The nanobody covers a patch of loops and neighbouring strands on an EfeO-type cupredoxin-like domain-containing protein from Lactobacillales. The patch mixes acidic side chains with greasy ones.

Target sequence: MNENKQTVNVTVAGGYQPSVIKLKQGVPAEINFKRINDQGCLDVVHSNELGFSEELPVNVTKTVQVPTDQAGEFGFSCGMDMFKGKVEVI

Starting nanobody: QVQLQESGGGLVQAGGSLRLSCAASGRTYSIYHLGWFRKAPGKEREFVAAINWKSGRTYYADSVKGRFAFSRDNAKNTVYLQMNSLKPEDTAVYYCVAMRIVRNSLGRKIRDRYWGQGTQVTVSS

Computed backbone of the complex, before any changes:
Amino acid sequence: MNENKQTVNVTVAGGYQPSVIKLKQGVPAEINFKRINDQGCLDVVHSNELGFSEELPVNVTKTVQVPTDQAGEFGFSCGMDMFKGKVEVI
Amino acid sequence: QVQLQESGGGLVQAGGSLRLSCAASGRTYSIYHLGWFRKAPGKEREFVAAINWKSGRTYYADSVKGRFAFSRDNAKNTVYLQMNSLKPEDTAVYYCVAMRIVRNSLGRKIRDRYWGQGTQVTVSS
Repeated sequence: MNENKQTVNVTVAGGYQPSVIKLKQGVPAEINFKRINDQGCLDVVHSNELGFSEELPVNVTKTVQVPTDQAGEFGFSCGMDMFKGKVEVI
Repeated sequence: QVQLQESGGGLVQAGGSLRLSCAASGRTYSIYHLGWFRKAPGKEREFVAAINWKSGRTYYADSVKGRFAFSRDNAKNTVYLQMNSLKPEDTAVYYCVAMRIVRNSLGRKIRDRYWGQGTQVTVSS
């Protein structure tokens, strides 16, 4: 069985950790967001460029699928765009 | 839709205080955040403060921490921004902003933002 999938875990606690996520082009990818405290506007994560918007309840893992068909840099941010992250597809 | 009505802006001397108000109406049940951004001429729009609508937790930009205080009246769907120790650098148009997550006609979740028309705050030296 061939599992060819990129999974990145991001801790959400007053920001994103890691805030820069590097992915291989052409390999399916997902991000698991887990918000561990109630700091900041971080109860929502969204990216127009990557095509997701998700609620992040505290201590609940939420998974988003990330397109990797195009190389480049793509932003994501919290609901009020105060905190930002970046996906680099190479 | 959400409608936002701002008030409370004006002219004040440095060191003074103002209180901004923002009343939300319409489909307010799905608001996640209500907050304030500001725009000064020739500068990028800047996050100022927000409240998580359900939890009541408040968030502040570092530039205003300790000087600005957020509060709300749940019965009136209204938030307030008490601005103390004002500086000329606080001069800007202040916009009330509501953020929510909705589903579009294709069933996808999207971040939806509604902006007020803005209220001018001018701090003279």

All structures and outcomes here are computed, not measured. Numbering is sequential along each chain, with no antibody scheme. Each variant is built on and compared with the reference, the best design so far.

## Variant 1: CDR1 and CDR2

With valine in place of His33, lysine in place of Asn52 and methionine in place of Arg57, the complex is predicted to be far less stable. The original residues hydrogen-bond to the target's Asp43 (His33, Asn52) and Asp38 backbone (Arg57). No reliable pose emerges, so the cause is unclear.

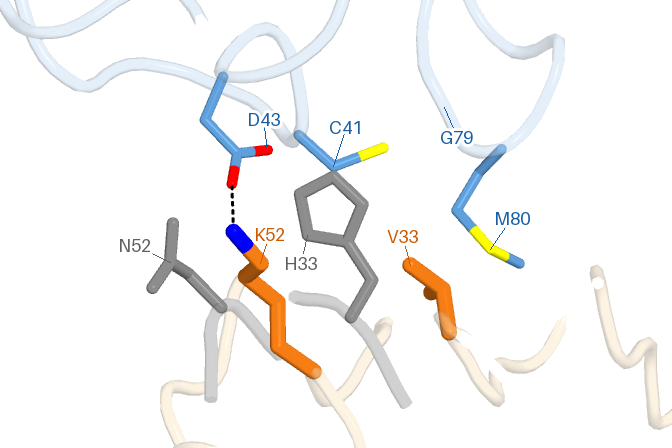
The edits at 33 and 52 by the target's Asp43 and Met80, with old side chains gray, new ones orange and target residues blue. Only one of the repeated predictions is pictured each time, with dashes for its possible hydrogen bonds; the text goes by what most predictions agree on, which may be fewer bonds.

## Variant 2: position 35

The short version for methionine in place of Gly35: likely worse binding. This CDR1 glycine grazes the target's Met80. The variant's pose is uncertain, but a long side chain may simply not fit.

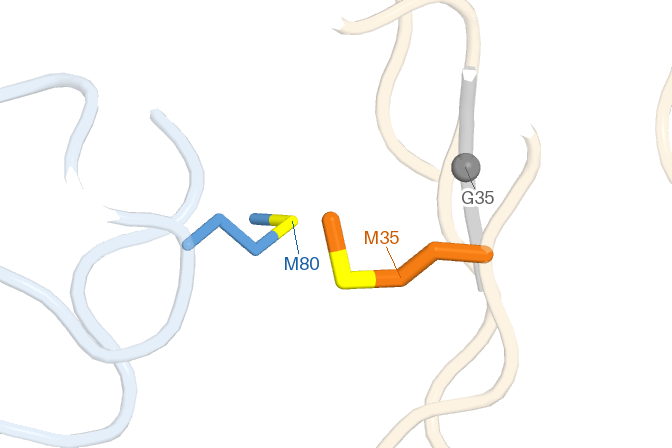
Methionine in place of Gly35, by the target's Met80.

## Variant 3: all three CDRs

Here we examine asparagine in place of both His33 and Arg57, plus histidine in place of Met99. Predicted binding is essentially unaffected. Positions 33 and 99 still lie against the target's Met80, while the hydrogen bonds from 33 to its Asp43 and from 57 to its Asp38 disappear. Those bonds seem dispensable in this combination.

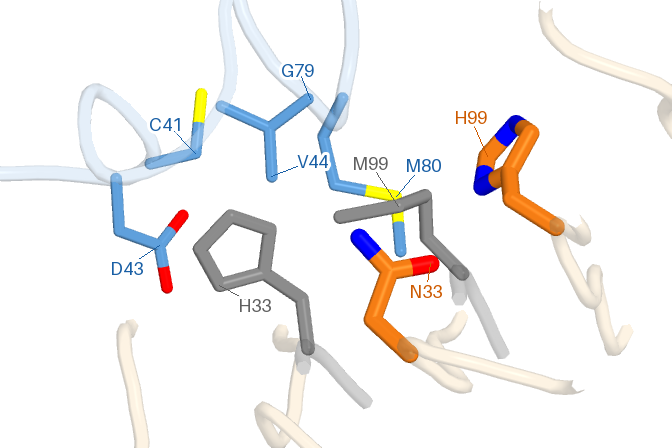
The edits at 33 and 99, by the target's Asp43, Gly79 and Met80.

## Variant 4: position 33

With only asparagine in place of His33, the modelled complex is about equally stable. The amide keeps both the hydrogen bond to the target's Asp43 and the contact with Met80, so it appears to cover histidine's main jobs.

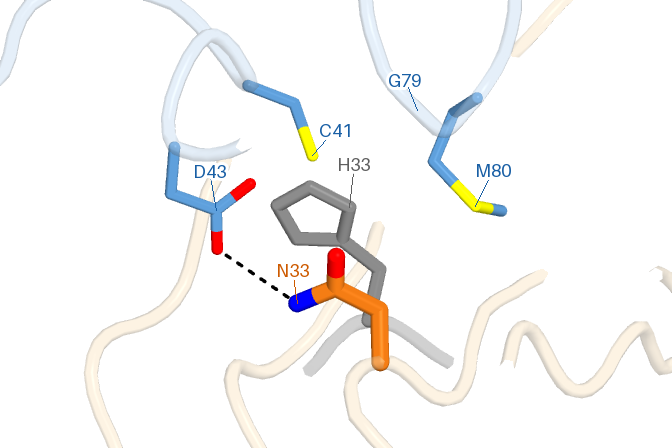
Asparagine in place of His33, by the target's Asp43 and Met80.

## Variant 5: CDR2 and CDR3

The short version for tyrosine in place of Arg57, leucine in place of Arg103 and arginine in place of Lys109: much better predicted binding. The binder repositions. Tyr57 rests on the target's Gln39 and Gly40 instead of bonding to Asp38, and the salt bridge from 109 moves from the target's Glu54 to Glu55. Position 103 has no lasting contact before or after.

The binder's Tyr59, Ile101 and Ile110 gain packing against the target's Met82, Glu55 and Ser53, respectively, while Asn52 loses its bond to the target's Asp43. No single edit can claim the gain. All three carry forward in the new reference.

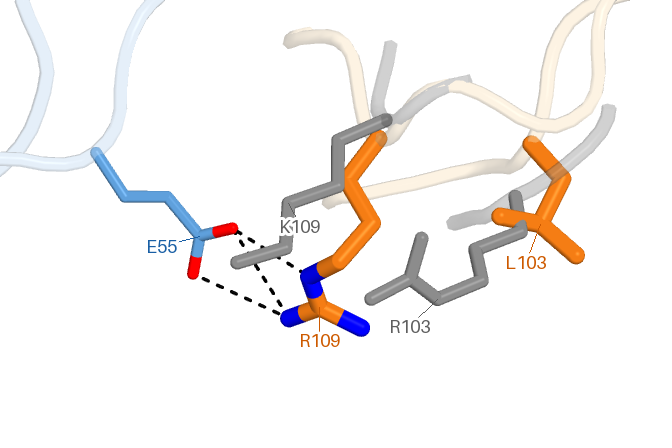
The edits at 103 and 109 with the target's Glu55, the old binder overlaid on the new pose.

## Variant 6: position 109

Next is tyrosine in place of Arg109, which diminishes predicted binding. The salt bridge to the target's Glu55 gives way to a glancing contact with Ser53. The binder's Tyr32 picks up a hydrogen bond to Glu55, but that apparently cannot replace the charge pair.

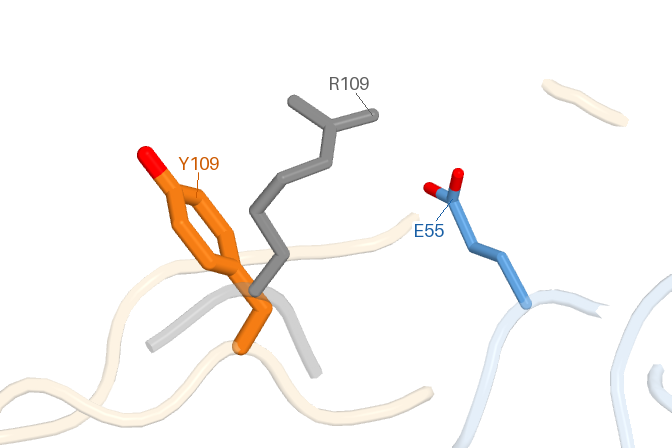
Tyrosine in place of Arg109, by the target's Glu55.

## Variant 7: position 35

With glutamate in place of Gly35, the complex is computed to be far less stable. Glutamate only brushes the target's Gly79 and Met80. The pose changes, and the binder's framework residues Phe37 and Phe47 lose contact with the target's Met80 and Met82, respectively. As with methionine, added bulk is a plausible cause, here compounded by charge in a greasy spot.

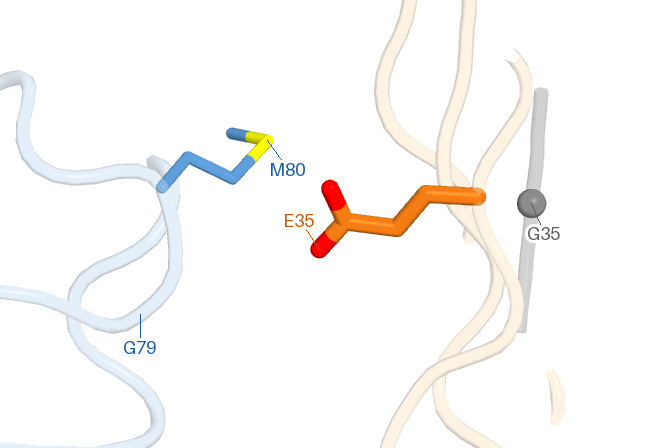
Glutamate in place of Gly35, by the target's Gly79 and Met80.

## Variant 8: CDR1 and CDR3

The short version for valine in place of His33, tyrosine in place of Ile101 and asparagine in place of Arg111: likely far worse binding. Arg111 reaches the target's Val44, His46, Ser53, Gly79 and Asp81. In a shifted pose, the shorter asparagine still bonds to His46 and Ser53 but loses the Gly79 backbone bond and the Asp81 salt bridge. Val33 cannot hydrogen-bond to the target's Asp43, and a new bond from Tyr101 to its Glu55 seems insufficient compensation.

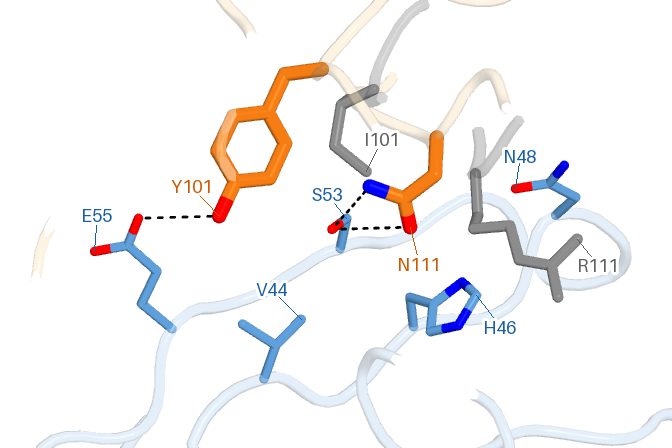
The edits at 101 and 111, by the target's His46, Ser53 and Glu55.

## Variant 9: positions 57, 97 and 113

Now take glutamate in place of Tyr57, isoleucine in place of Val97 and lysine in place of Arg113. Predicted binding is greatly diminished, and the binder shifts. Glu57 pairs with the target's Arg35 but sits near its Asp38 and Asp43, where repulsion is plausible. Ile97 loosens the contact with the target's Met80, while Lys113 preserves the salt bridge to its Asp81.

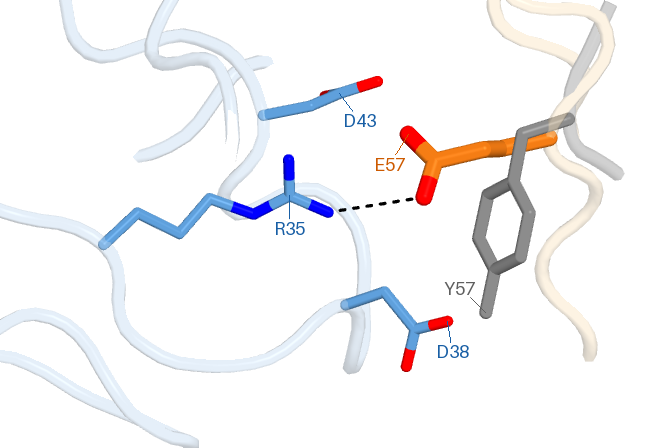
Glutamate in place of Tyr57, by the target's Arg35, Asp38 and Asp43.

## Variant 10: positions 55, 59 and 111

With threonine in place of Ser55, phenylalanine in place of Tyr59 and tryptophan in place of Arg111, the modelled complex is much less stable. In an altered pose, position 55 loses a faint contact with the target's Asp38, and Phe59 meets its Met80 instead of Met82. Trp111 still covers the target's Val44 and His46 but cannot form a salt bridge with Asp81, which may contribute.

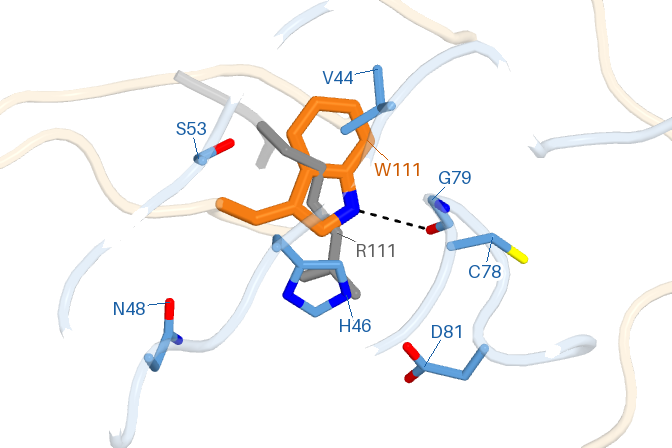
Tryptophan in place of Arg111, by the target's Val44, His46, Gly79 and Asp81.

## Variant 11: positions 32, 110 and 111

The short version for arginine in place of Tyr32 and serine in place of both Ile110 and Arg111: likely much worse binding. Arg32 turns a light contact with the target's Glu55 into a salt bridge. The small serines, however, only skim its Ser53 and His46. Losing Ile110's packing and Arg111's network probably outweighs the new pair.

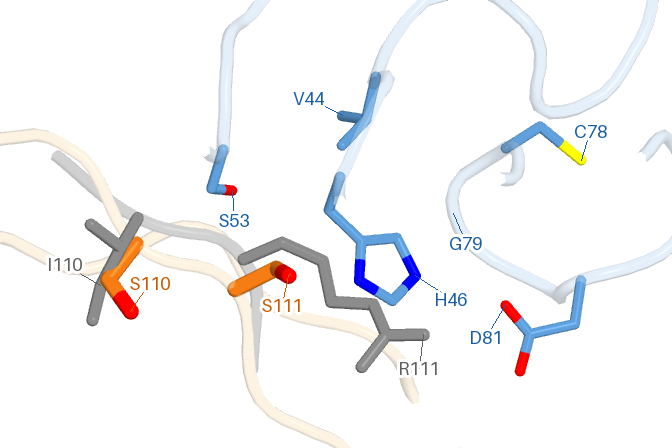
Serines at 110 and 111, by the target's His46, Ser53 and Asp81.

## Variant 12: positions 32, 35 and 110

Consider glutamine in place of Tyr32, serine in place of Gly35 and leucine in place of Ile110. Computed binding is sharply diminished. In the reference, Ile110 leans on the target's Ser53 and the other two touch the target lightly. Without a dependable pose, contacts cannot explain the drop, though it again involves filling position 35.

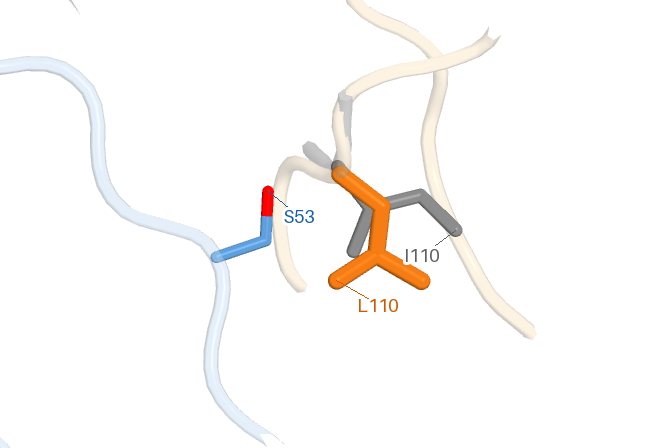
Leucine in place of Ile110 by the target's Ser53, overlaid on the earlier pose.

## Variant 13: position 57

With lysine in place of Tyr57, the predicted complex is less stable. Lysine trades packing on the target's Gln39 and Gly40 for a salt bridge to Asp38. The binder moves, and its Tyr59 leaves the target's Met82. The ring may support a better overall fit than this charge pair does.

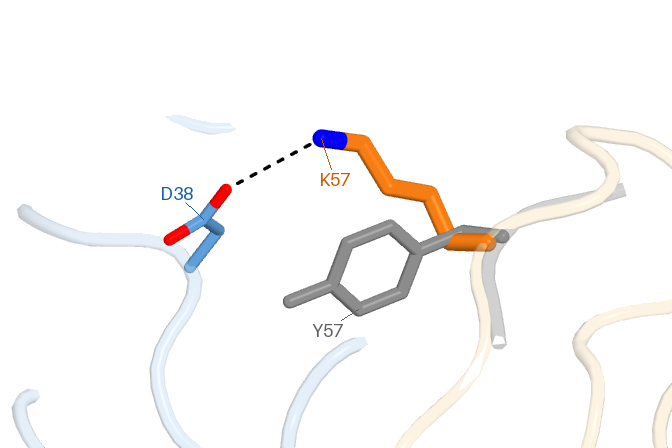
Lysine in place of Tyr57, by the target's Asp38.

## Variant 14: position 113

The short version for leucine in place of Arg113: likely better binding. This CDR3 position gives up a salt bridge to the target's Asp81 and now just grazes Gly79, Met80 and Asp81. Contacts alone do not explain the gain. Perhaps the binder's Arg111 already satisfies Asp81, making a second arginine nearby more cost than benefit. Leu113 joins the reference.

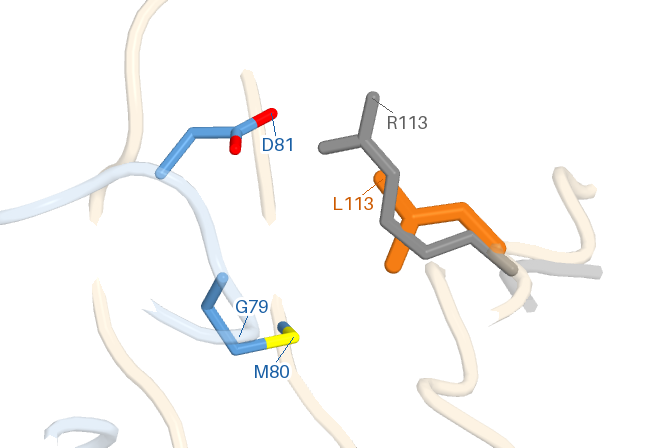
Leucine in place of Arg113, by the target's Gly79, Met80 and Asp81.

## Variant 15: positions 57, 59 and 99

Here the edits are tryptophan in place of Tyr57 and glycine in place of both Tyr59 and Met99. Predicted binding is heavily diminished, with no trustworthy pose. In the reference, Tyr59 covers the target's Gly40, Cys41 and Met82, and Met99 covers its Val44, Gly79 and Met80. Removing both side chains probably strips away much of the packing.

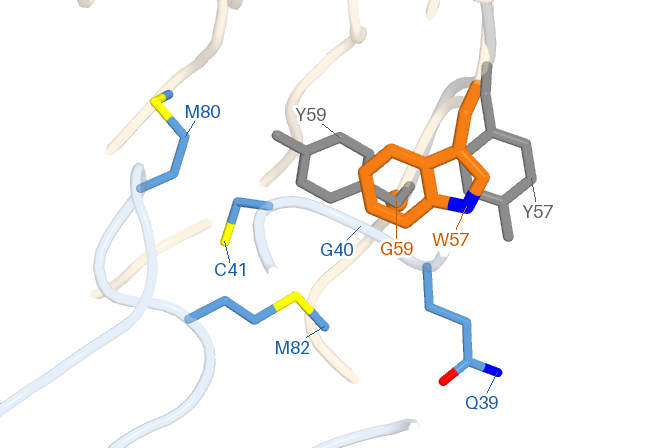
The edits at 57 and 59 by the target's Gly40, Cys41 and Met82, overlaid on the earlier pose.

## Variant 16: positions 50, 59 and 111

With isoleucine in place of Ala50, tryptophan in place of Tyr59 and serine in place of Arg111, the computed complex is far less stable. Its pose is unresolved. The first two edits add bulk beside the target's methionines and the third removes the arginine that reaches its Asp81, so any could contribute.

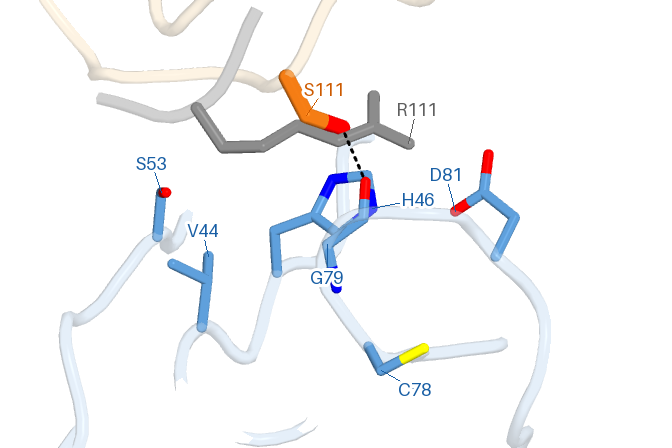
Serine in place of Arg111, by the target's His46, Gly79 and Asp81.

## Variant 17: position 111

The short version for aspartate in place of Arg111: likely far worse binding. Aspartate hydrogen-bonds to the target's His46 and Ser53, but the links to Val44, Gly79 and Asp81 vanish. This edit isolates the position and suggests that arginine's reach and positive charge matter, since local hydrogen bonds do not suffice.

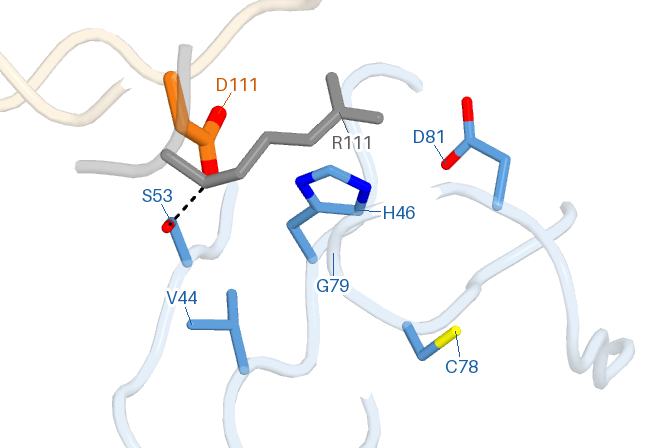
Aspartate in place of Arg111, by the target's His46, Ser53 and Asp81.

## Variant 18: position 34

Here we examine isoleucine in place of Leu34, which leaves predicted binding about the same. This CDR1 position goes from no stable contact to a faint one with the target's Met80, consistent with a conservative swap that plays little part in the interface.

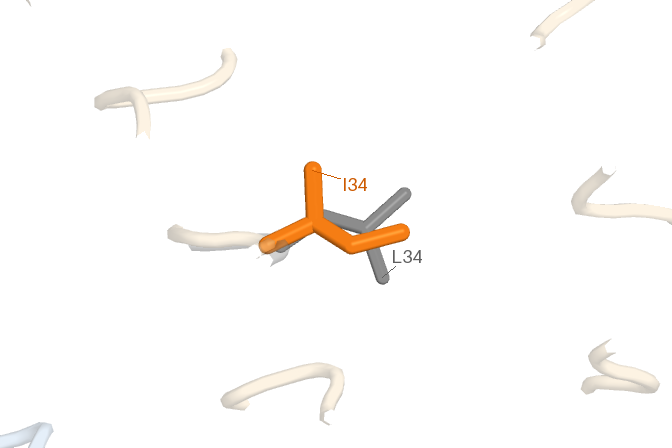
Isoleucine in place of Leu34, with no target residue close enough to draw.

## What this target wants

The best design is variant 14, carrying Tyr57, Leu103, Arg109 and Leu113. It has a confidently modelled interface and is predicted to bind far better than the starting nanobody.

Final sequence: QVQLQESGGGLVQAGGSLRLSCAASGRTYSIYHLGWFRKAPGKEREFVAAINWKSGYTYYADSVKGRFAFSRDNAKNTVYLQMNSLKPEDTAVYYCVAMRIVLNSLGRRIRDLYWGQGTQVTVSS

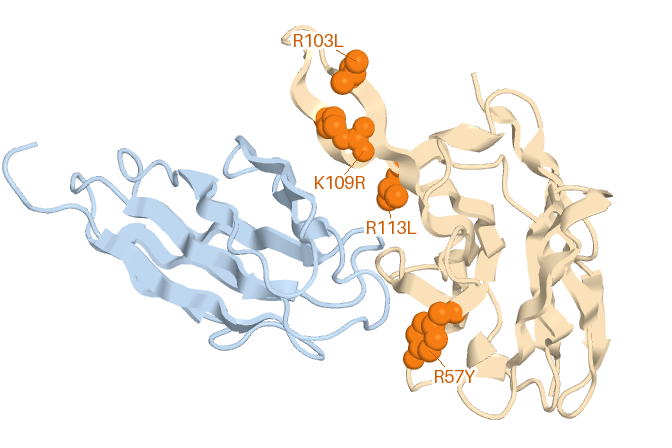
The final complex, with the target pale blue, the binder pale orange and the changed side chains as orange spheres.

The predictions favor a greasy, aromatic surround for the target's Met80 and Met82, supplied by the binder's Phe37, Phe47, Tyr59, Val97 and Met99. Binder position 33 takes a polar side chain that can also pack, with histidine and asparagine comparable before the pose shift.

In CDR3, they favor Arg111 spanning the target's His46, Gly79 and Asp81, and Arg109 pairing with its Glu55, supported by packing from the binder's Ile101 and Ile110. They argue against any side chain tried at binder position 35 and against replacing Arg111. Nor does every nearby acid need another positive partner: tyrosine is preferred to lysine at binder position 57, and leucine to arginine at 113.